Antibody design against a Nocardia HTH domain-containing protein

The target is an HTH domain-containing protein from Nocardia, or possibly one domain of it: MALTETKAKVLGALAESERRLTVRELSELTELSERVADQDAAELERSGLAQGNGRGYRITGAGRALASKPVYREYGR

The starting antibody Fv, numbered sequentially along each chain, is: VH: DVKLQESGGGLVQPGGSLKLSCAASGFTFSNYPMSWVRQTPEKRLEWVAYISKSGRSTYYPDTVKGRFTISRDNAKNTLYLQMNSLKEDTAMYYCARLDTQSLISPAFDVWGAGTTVTVSS VL: DIQMTQSPSSLSASLGGKVTITCKASQDIIKFLAWYQHKPGKGPRLLIHYASTLQPGIPSRFSGSGSGRDYSFSISNLEPEDIATYYCLQVYDLFTFGGGTKLEIK

The predicted pose of the binder on its target:
Amino acid sequence: MALTETKAKVLGALAESERRLTVRELSELTELSERVADQDAAELERSGLAQGNGRGYRITGAGRALASKPVYREYGR
Amino acid sequence: DVKLQESGGGLVQPGGSLKLSCAASGFTFSNYPMSWVRQTPEKRLEWVAYISKSGRSTYYPDTVKGRFTISRDNAKNTLYLQMNSLKEDTAMYYCARLDTQSLISPAFDVWGAGTTVTVSS
Amino acid sequence: DIQMTQSPSSLSASLGGKVTITCKASQDIIKFLAWYQHKPGKGPRLLIHYASTLQPGIPSRFSGSGSGRDYSFSISNLEPEDIATYYCLQVYDLFTFGGGTKLEIK
């Protein structure tokens, strides 16, 4: 997994949501292309920071913890 | 060529002040968070300041909080460290770029050669 | 605050040999750990990030591993240019360096 700036934006969008977000919703919230948002969300899932089900993604407890850390939380908003 | 160059080090008395500068070239400075890191005479590395790419967020360890201020001028490609109330701060001070764009986890990937600060009476 | 305990503080090894350095974090840092080489007169050099990923241009005789709180860094086939001080850095919650390991070649 790679936690780059674009992945941190995706993680932050997931951390702000109480529900599962589609790739299109992630793309809109992060201003990333759907391809990049999908790639980033899938990488976050492989690292246990997000969980997908084919219709969208939600944040995990580990993902929420990382998104709250000083450097990383500014990517989330 | 990507380069960071520190300047402004020198000899200063306890309680005094000093401002360090770091000139950046060869990359888009405003896309990268930056930090100052120092090496003490005991050869320990210590992170001393972080600033976000826009300058909106800054962080410091307790050892320097309230005495040191990191700032940046993105139009001039320059990073600064204002150091006040100097005491046990003798060290080599490095400017470091945090790569948040291409690495799996962030890391300081570009460093300058450093500038020496000596606090002595 | 996350503490990083790096061991050993110094070590001496023969050319062609192998050394291993460890860092232990006070909490899980999820592989958000980098390894640096530092030589006098120069800035530190990033060798490895994300615990095990080599930077471009770094020889494959350098390696890193670990997860959770426990991380290792090894140099095999030691060469004279490897004389340096080595540091780990956690980047999970702000930044904390390990205490450093001075490597000498005997």
């Amino acid at each position: 997994m790679a936690l780059t700036e674009t992945k941190a934006k995706v993680l932050g969008a997931l951390a702000e949501s109480e529900r599962r977000l589609t790739v299109r919703e992630l793309s809109e919230l992060t201003e990333l292309s759907e391809r990049v948002a999908d790639q980033d969300a899938a990488e976050l899932e492989r690292s246990g920071l997000a969980q997908g089900n084919g219709r969208g993604y939600r944040i995990t407890g580990a993902g929420r913890a990382l998104a709250s850390k000083p450097v990383y939380r500014e990517y989330g908003r | 060529d990507v380069k960071l160059q520190e300047s402004g080090g020198g000899l200063v008395q306890p309680g005094g002040s000093l401002k360090l500068s770091c000139a950046a070239s060869g990359f888009t400075f405003s896309n990268y968070p930056m930090s100052w890191v120092r090496q003490t005479p005991e050869k320990r590395l210590e992170w001393v300041a972080y600033i976000s790419k826009s300058g909106r967020s800054t962080y410091y360890p307790d050892t320097v909080k309230g005495r040191f201020t990191i700032s940046r001028d993105n139009a001039k490609n320059t990073l600064y460290l204002q150091m006040n109330s100097l005491k046990e701060d003798t060290a080599m001070y490095y400017c470091a770029r945090l790569d948040t764009q291409s690495l799996i986890s962030p890391a300081f990937d570009v460093w300058g050669a450093g500038t020496t600060v000596t606090v002595s009476s | 605050d996350i503490q990083m305990t790096q061991s050993p503080s110094s070590l001496s090894a023969s050319l062609g040999g192998k050394v291993t350095i460890t860092c232990k974090a006070s909490q899980d840092i999820i592989k958000f750990l980098a390894w640096y080489q530092h030589k006098p007169g120069k800035g530190p050099r990033l060798l490895i990030h994300y615990a095990s990923t080599l930077q471009p241009g770094i020889p494959s005789r350098f390696s890193g591993s670990g997860s959770g709180r426990d991380y290792s860094f090894s140099i095999s086939n030691l060469e004279p240019e490897d004389i340096a001080t080595y540091y780990c850095l956690q980047v999970y919650d702000l930044f904390t360096f390990g205490g450093g390991t001075k490597l000498e070649i005997k």

All structures and binding effects here come from computation, not from measurement.

The first step combines heavy-chain Ser52Arg and Ile104Val with light-chain Tyr92Leu. Ser52 grazes target Glu74, Ile104 rests on target Met1 and Ala2 with a backbone hydrogen bond to Leu3, and Tyr92 lies against target Leu66 and Lys69. The variant is expected to be a weaker binder than the start, which remains the incumbent, the best design so far. Arg52 leans on Glu74, but Val104 keeps only the backbone bond and Leu92 makes glancing contact. The two smaller side chains probably give up useful packing.

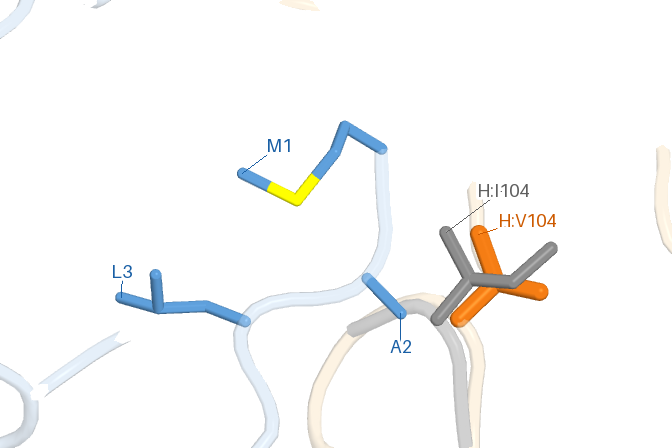
Heavy-chain Ile104Val beside target Met1, Ala2 and Leu3, with the old side chain gray, the new one orange and target residues blue. Each close-up shows one of several predicted models, with close polar atoms joined by dashes; a bond that most other predictions lack is treated as absent in the text.

Heavy-chain Ser102Tyr comes next, with light-chain Phe32Leu. Ser102 brushes target Thr4, while Phe32 covers target Leu3, Leu66 and Tyr72. Predicted binding is about the same, and the incumbent stays. Tyr102 still only brushes Thr4, and Leu32 holds Leu66 alone, suggesting that the ring's other contacts are dispensable.

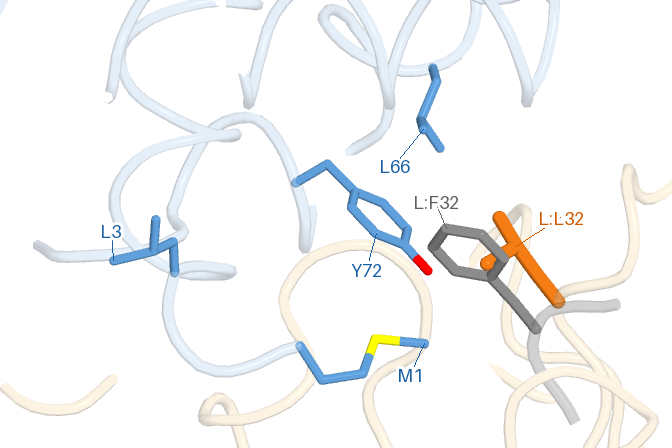
Light-chain Phe32Leu with target Leu3, Leu66 and Tyr72.

Step three pairs heavy-chain Ser52Thr, at the edge of target Glu74, with light-chain Tyr92Trp, over target Leu66 and Lys69. A weaker binder is expected, so neither swap is kept. Thr52 meets Glu74 more fully, but Trp92 packs only against Leu66. Losing the contact with Lys69 may outweigh the gain.

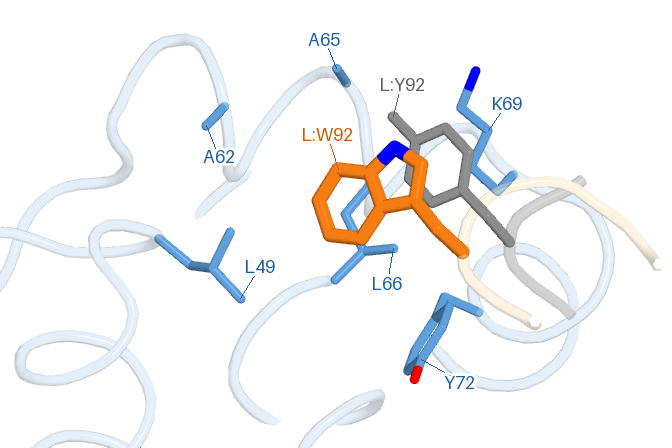
Light-chain Tyr92Trp near target Leu66, Lys69 and Tyr72.

Heavy-chain Ile104Val, at target Met1 to Leu3, now accompanies light-chain Phe95Pro, whose original ring sits on target Val71. This design is expected to be a much weaker binder and is dropped. It has no reliable modelled pose, but proline plausibly both removes a hydrophobic contact and constrains the CDR-L3 backbone.

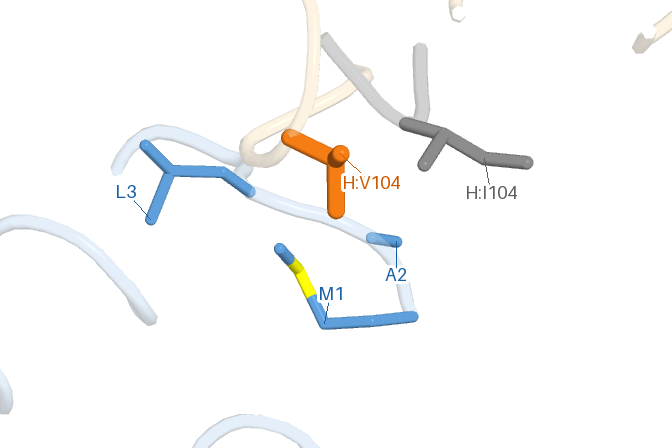
Heavy-chain Ile104Val, overlaid on the incumbent's pose, with target Met1, Ala2 and Leu3.

The fifth step makes heavy-chain Thr100Tyr and Pro106Met and light-chain Tyr92Thr. Thr100 bonds backbone to backbone with target Glu5 and touches Tyr75, Pro106 meets target Tyr72, and Tyr92 spans target Leu66 and Lys69. The expectation is a far weaker binder, and the incumbent holds. The complex cannot be placed with confidence; added bulk in CDR-H3 and the lost light-chain ring are both suspects.

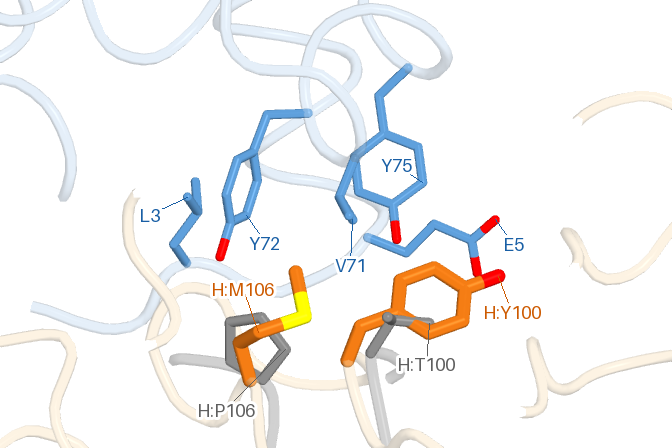
Heavy-chain Thr100Tyr and Pro106Met, overlaid on the incumbent's pose, with target Glu5, Tyr72 and Tyr75.

Heavy-chain Tyr50Gly is tried with light-chain Phe32Leu and Asp93Glu. Tyr50 presses on target Val71, Phe32 on target Leu3, Leu66 and Tyr72, and Asp93 forms a salt bridge with target Lys69. The result, expected to be a much weaker binder, is discarded. Its pose is uncertain. Since Leu32 was tolerated earlier, the gap left by glycine or the longer reach of glutamate is the likelier cause.

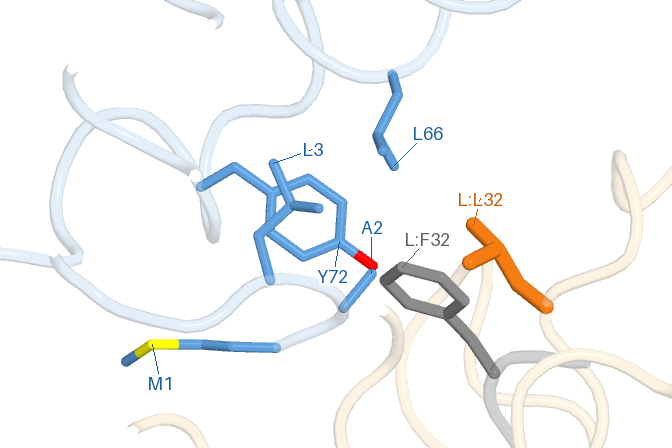
Light-chain Phe32Leu with target Leu3, Leu66 and Tyr72.

In step seven, heavy-chain Asn31Lys alters a residue with no steady target contact, while light-chain Tyr92Trp replaces the ring on target Leu66 and Lys69. A far weaker binder is expected, and both swaps are set aside. No dependable pose emerges. Trp92 allowed one in step three, so Lys31 may contribute, though the contacts do not explain how.

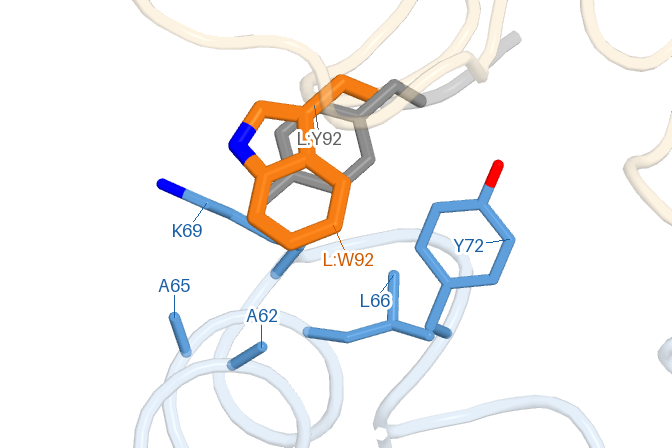
Light-chain Tyr92Trp beside target Leu66 and Lys69.

Heavy-chain Ile104Leu and light-chain Asp93Tyr follow, changing the residue on target Met1 to Leu3 and the charged partner of target Lys69. The pair is expected to give a much weaker binder and is not retained. The binding geometry is unresolved, but tyrosine cannot form the salt bridge, and leucine branches differently from isoleucine.

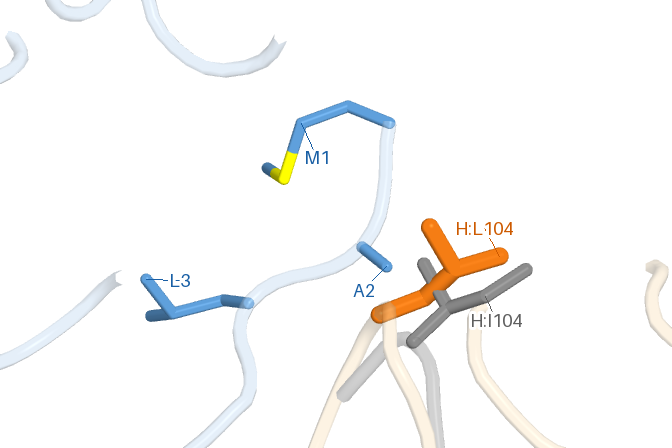
Heavy-chain Ile104Leu, overlaid on the incumbent's pose, near target Met1, Ala2 and Leu3.

Step nine makes heavy-chain Tyr59Phe and Leu103Gln. Tyr59 lies on target Pro70 and hydrogen-bonds to its backbone, while Leu103 skims target Ala2, Leu3 and Thr4. The variant is expected to be a stronger binder and becomes the incumbent. Phe59 loses the hydrogen bond but covers both Pro70 and Val71, and Gln103 gains a backbone hydrogen bond with Thr4. Heavy-chain Arg56 also forms a salt bridge with target Glu74. The nonpolar Pro70 and Val71 patch may suit a plain ring, although either swap could be responsible.

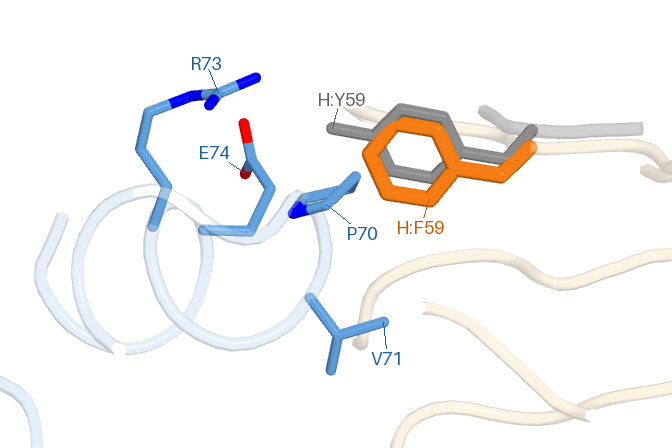
Heavy-chain Tyr59Phe with target Pro70, Val71 and Glu74.

Heavy-chain Pro106Gly is then combined with light-chain Tyr50Phe. Pro106 now sits against target Tyr72 and Tyr75, and Tyr50 just reaches target Ser47. Expected to be a far weaker binder, this design is abandoned. It has no trustworthy pose. Glycine probably loosens CDR-H3 and leaves the two target rings without a partner, while Phe50 lacks a hydroxyl to offer Ser47.

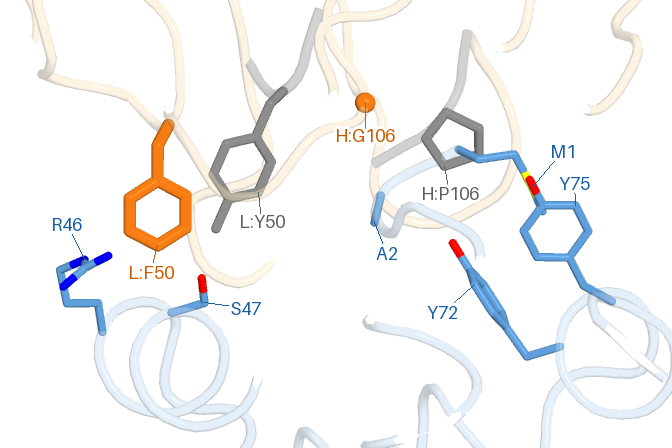
Heavy-chain Pro106Gly and light-chain Tyr50Phe with target Ser47, Tyr72 and Tyr75.

Step eleven brings heavy-chain Ser54Asp and Pro106Val together with light-chain Phe32Leu. Ser54 has no stable contact, Pro106 touches target Tyr72 and Tyr75, and Phe32 touches target Leu66 and Tyr72. A stronger binder is expected, and all three swaps carry forward. Val106 keeps both tyrosines and Leu32 keeps Leu66. Yet Asp54 sits near the like-charged target Glu74, heavy-chain Arg56 loses its salt bridge, and heavy-chain Phe59 leaves target Val71. Valine may fit the tyrosines better, but the contacts do not account for the gain.

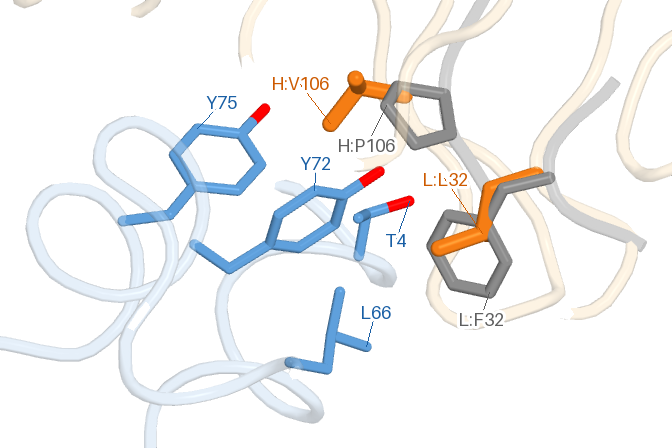
Heavy-chain Pro106Val and light-chain Phe32Leu with target Leu66, Tyr72 and Tyr75.

Next are heavy-chain Arg56Lys and light-chain Tyr50Val and Tyr92His. Arg56 grazes target Arg77, Tyr50 now hydrogen-bonds to target Ser47, and Tyr92 rests on target Leu66 and Lys69. The combination is expected to be a much weaker binder, leaving the incumbent in place. Its placement is uncertain, but valine cannot supply the bond to Ser47, and histidine offers less nonpolar surface than tyrosine.

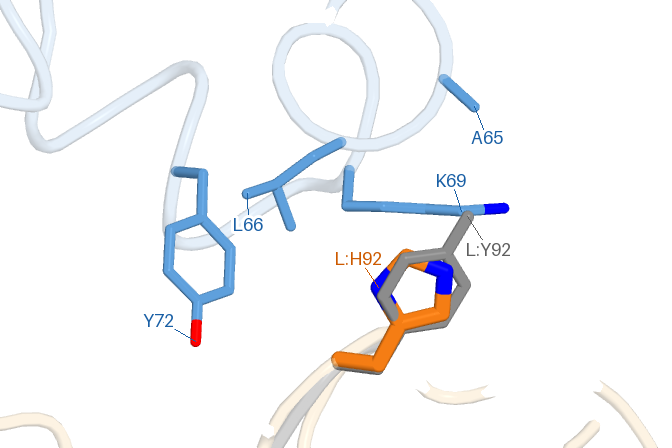
Light-chain Tyr92His, overlaid on the incumbent's pose, with target Leu66 and Lys69.

Step thirteen tests heavy-chain Pro33Asn and Ala107Arg. Pro33 lies against target Tyr75, and Ala107 has no lasting contact. This design, expected to be a stronger binder, takes over as the incumbent. Asn33 stays on Tyr75 and Arg107 only brushes target Thr4. Elsewhere, heavy-chain Tyr50 reaches target Glu74, heavy-chain Phe59 regains target Val71, and heavy-chain Thr100 adds a backbone bond with target Leu3. The benefit therefore seems indirect, perhaps from the loops settling differently.

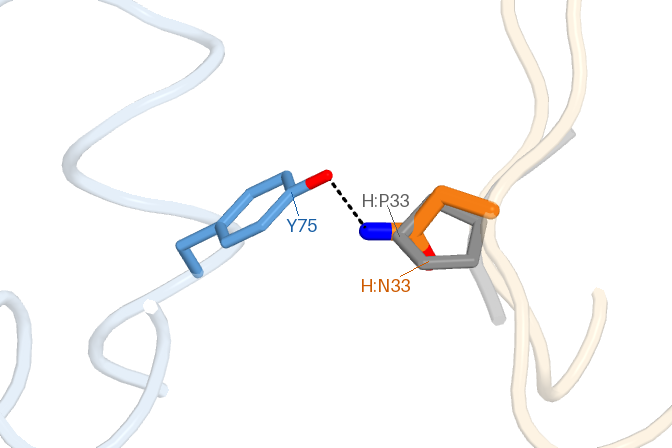
Heavy-chain Pro33Asn beside target Tyr75.

Heavy-chain Val106Phe is paired with light-chain Val91Leu. Val106 now nestles among target Val71, Tyr72 and Tyr75, and Val91 makes a backbone hydrogen bond with target Tyr72. The prediction is a much weaker binder, so both valines stay. Phe106 reaches the same three residues, but Leu91 loses the bond. In heavy-chain CDR-H2, Tyr50 trades packing on target Glu74 for a hydrogen bond, Ser52 slips off it, and Asp54 loses a salt bridge the incumbent has with target Arg77. The extra bulk probably displaces the target.

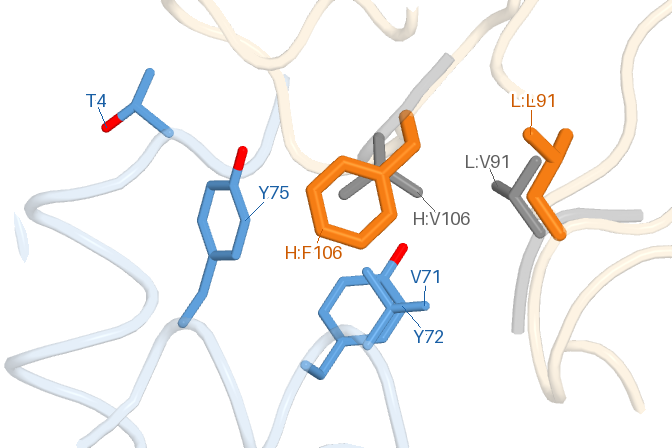
Heavy-chain Val106Phe and light-chain Val91Leu with target Val71, Tyr72 and Tyr75.

Step fifteen makes light-chain Tyr92Met and Phe95Met, replacing the rings on target Leu66 and Lys69 and on target Val71, respectively. It is expected to yield a far weaker binder and is passed over. Met92 keeps only Lys69, and Met95 has no steady contact. Heavy-chain Thr100 also shifts from target Ala2 and Leu3 toward Tyr75. Flexible methionines apparently fail to replace the broad, rigid rings.

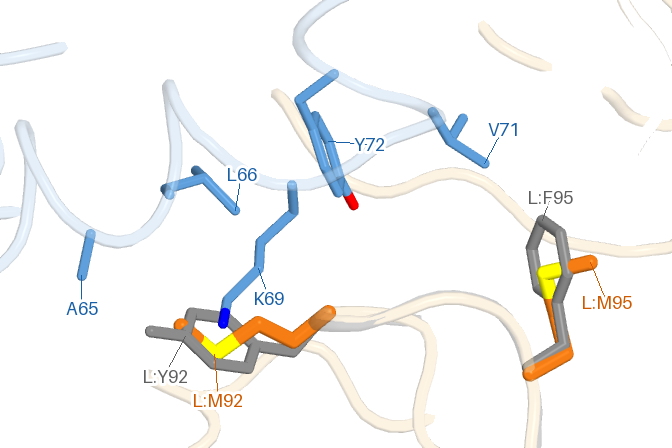
Light-chain Tyr92Met and Phe95Met with target Leu66, Lys69 and Val71.

Heavy-chain Phe59Tyr, Ser102Lys and Val106Ala come together next. Phe59 covers target Pro70, Val71 and Glu74, Ser102 skims target Leu3, Thr4 and Lys7, and Val106 contacts target Val71, Tyr72 and Tyr75. A much weaker binder is expected, and the incumbent stands. Tyr59 keeps Pro70 and hydrogen-bonds to Glu74, while Lys102 and Ala106 make backbone bonds with Lys7 and Tyr72, respectively. These bonds likely cannot repay the packing lost around Val71 and the tyrosines.

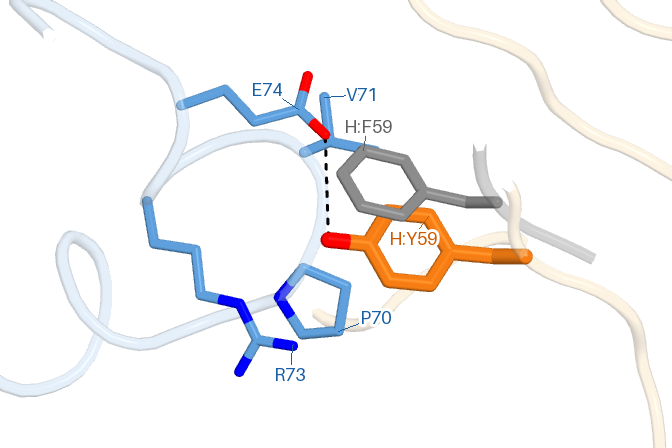
Heavy-chain Phe59Tyr with target Pro70, Val71 and Glu74.

Step seventeen joins heavy-chain Arg56Thr to light-chain Leu32Asp. Arg56 sits near the like-charged target Arg77, and Leu32 leans on target Leu66. The variant is expected to be a far weaker binder and is not adopted. No convincing pose is found. Placing a charge against nonpolar Leu66 probably costs more than any relief of repulsion gains.

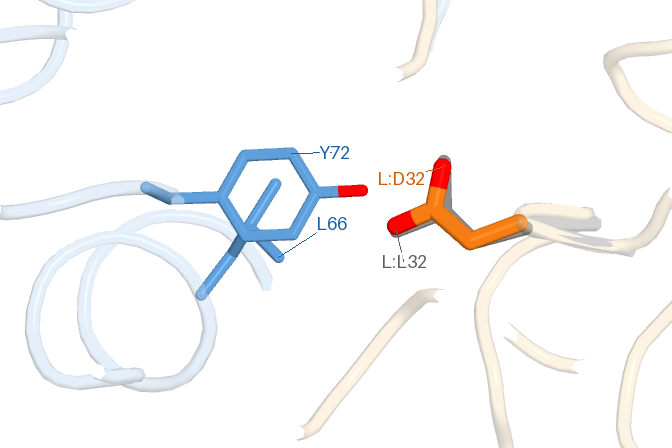
Light-chain Leu32Asp, overlaid on the incumbent's pose, with target Leu66 and Tyr72.

Heavy-chain Ile104Leu and Val106Arg both alter CDR-H3. Ile104 now lies against target Lys7, Ala8 and Tyr72, and Val106 against target Val71, Tyr72 and Tyr75. Here the expectation is a much weaker binder, so the incumbent is unchanged. The pose is unreliable, but a long, charged arginine seems ill suited to the space valine fills, and leucine may add to the misfit.

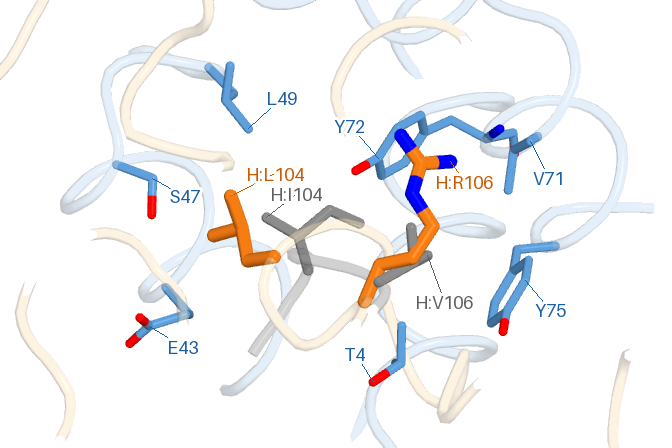
Heavy-chain Ile104Leu and Val106Arg, overlaid on the incumbent's pose, with target Val71, Tyr72 and Tyr75.

The best design overall comes from step thirteen and is expected to be a much stronger binder than the start, with a confidently modelled interface. It carries heavy-chain Pro33Asn, Ser54Asp, Tyr59Phe, Leu103Gln, Pro106Val and Ala107Arg, plus light-chain Phe32Leu.

Its sequence is: VH: DVKLQESGGGLVQPGGSLKLSCAASGFTFSNYNMSWVRQTPEKRLEWVAYISKDGRSTFYPDTVKGRFTISRDNAKNTLYLQMNSLKEDTAMYYCARLDTQSQISVRFDVWGAGTTVTVSS VL: DIQMTQSPSSLSASLGGKVTITCKASQDIIKLLAWYQHKPGKGPRLLIHYASTLQPGIPSRFSGSGSGRDYSFSISNLEPEDIATYYCLQVYDLFTFGGGTKLEIK

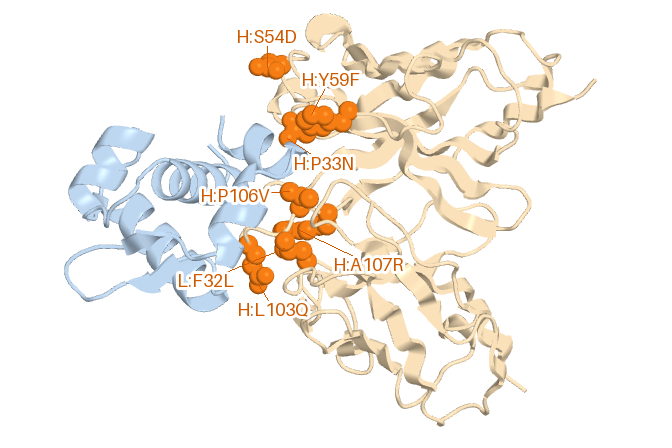
The final complex, with the target pale blue, the binder pale orange and side chains that differ from the start as orange spheres.

The predictions favor close, largely nonpolar packing on target Leu66, Pro70, Val71, Tyr72 and Tyr75. That means rings at heavy-chain Tyr50 and Phe59 and light-chain Tyr92 and Phe95, a compact valine at heavy-chain 106, isoleucine at heavy-chain 104, and leucine or phenylalanine at light-chain 32. The favored polar contacts include light-chain Asp93 with target Lys69, light-chain Tyr50 with target Ser47, light-chain Val91 with target Tyr72, and heavy-chain CDR-H3 with target Leu3 and Thr4. Heavy-chain Lys53 and Asp54 add salt bridges to target Glu5 and Arg77.

The predictions disfavor replacing the CDR-L3 rings or Asp93, putting charge against target Leu66, and making heavy-chain 106 much larger or smaller than valine. Every step changes several residues at once, so these preferences remain inferences from combinations.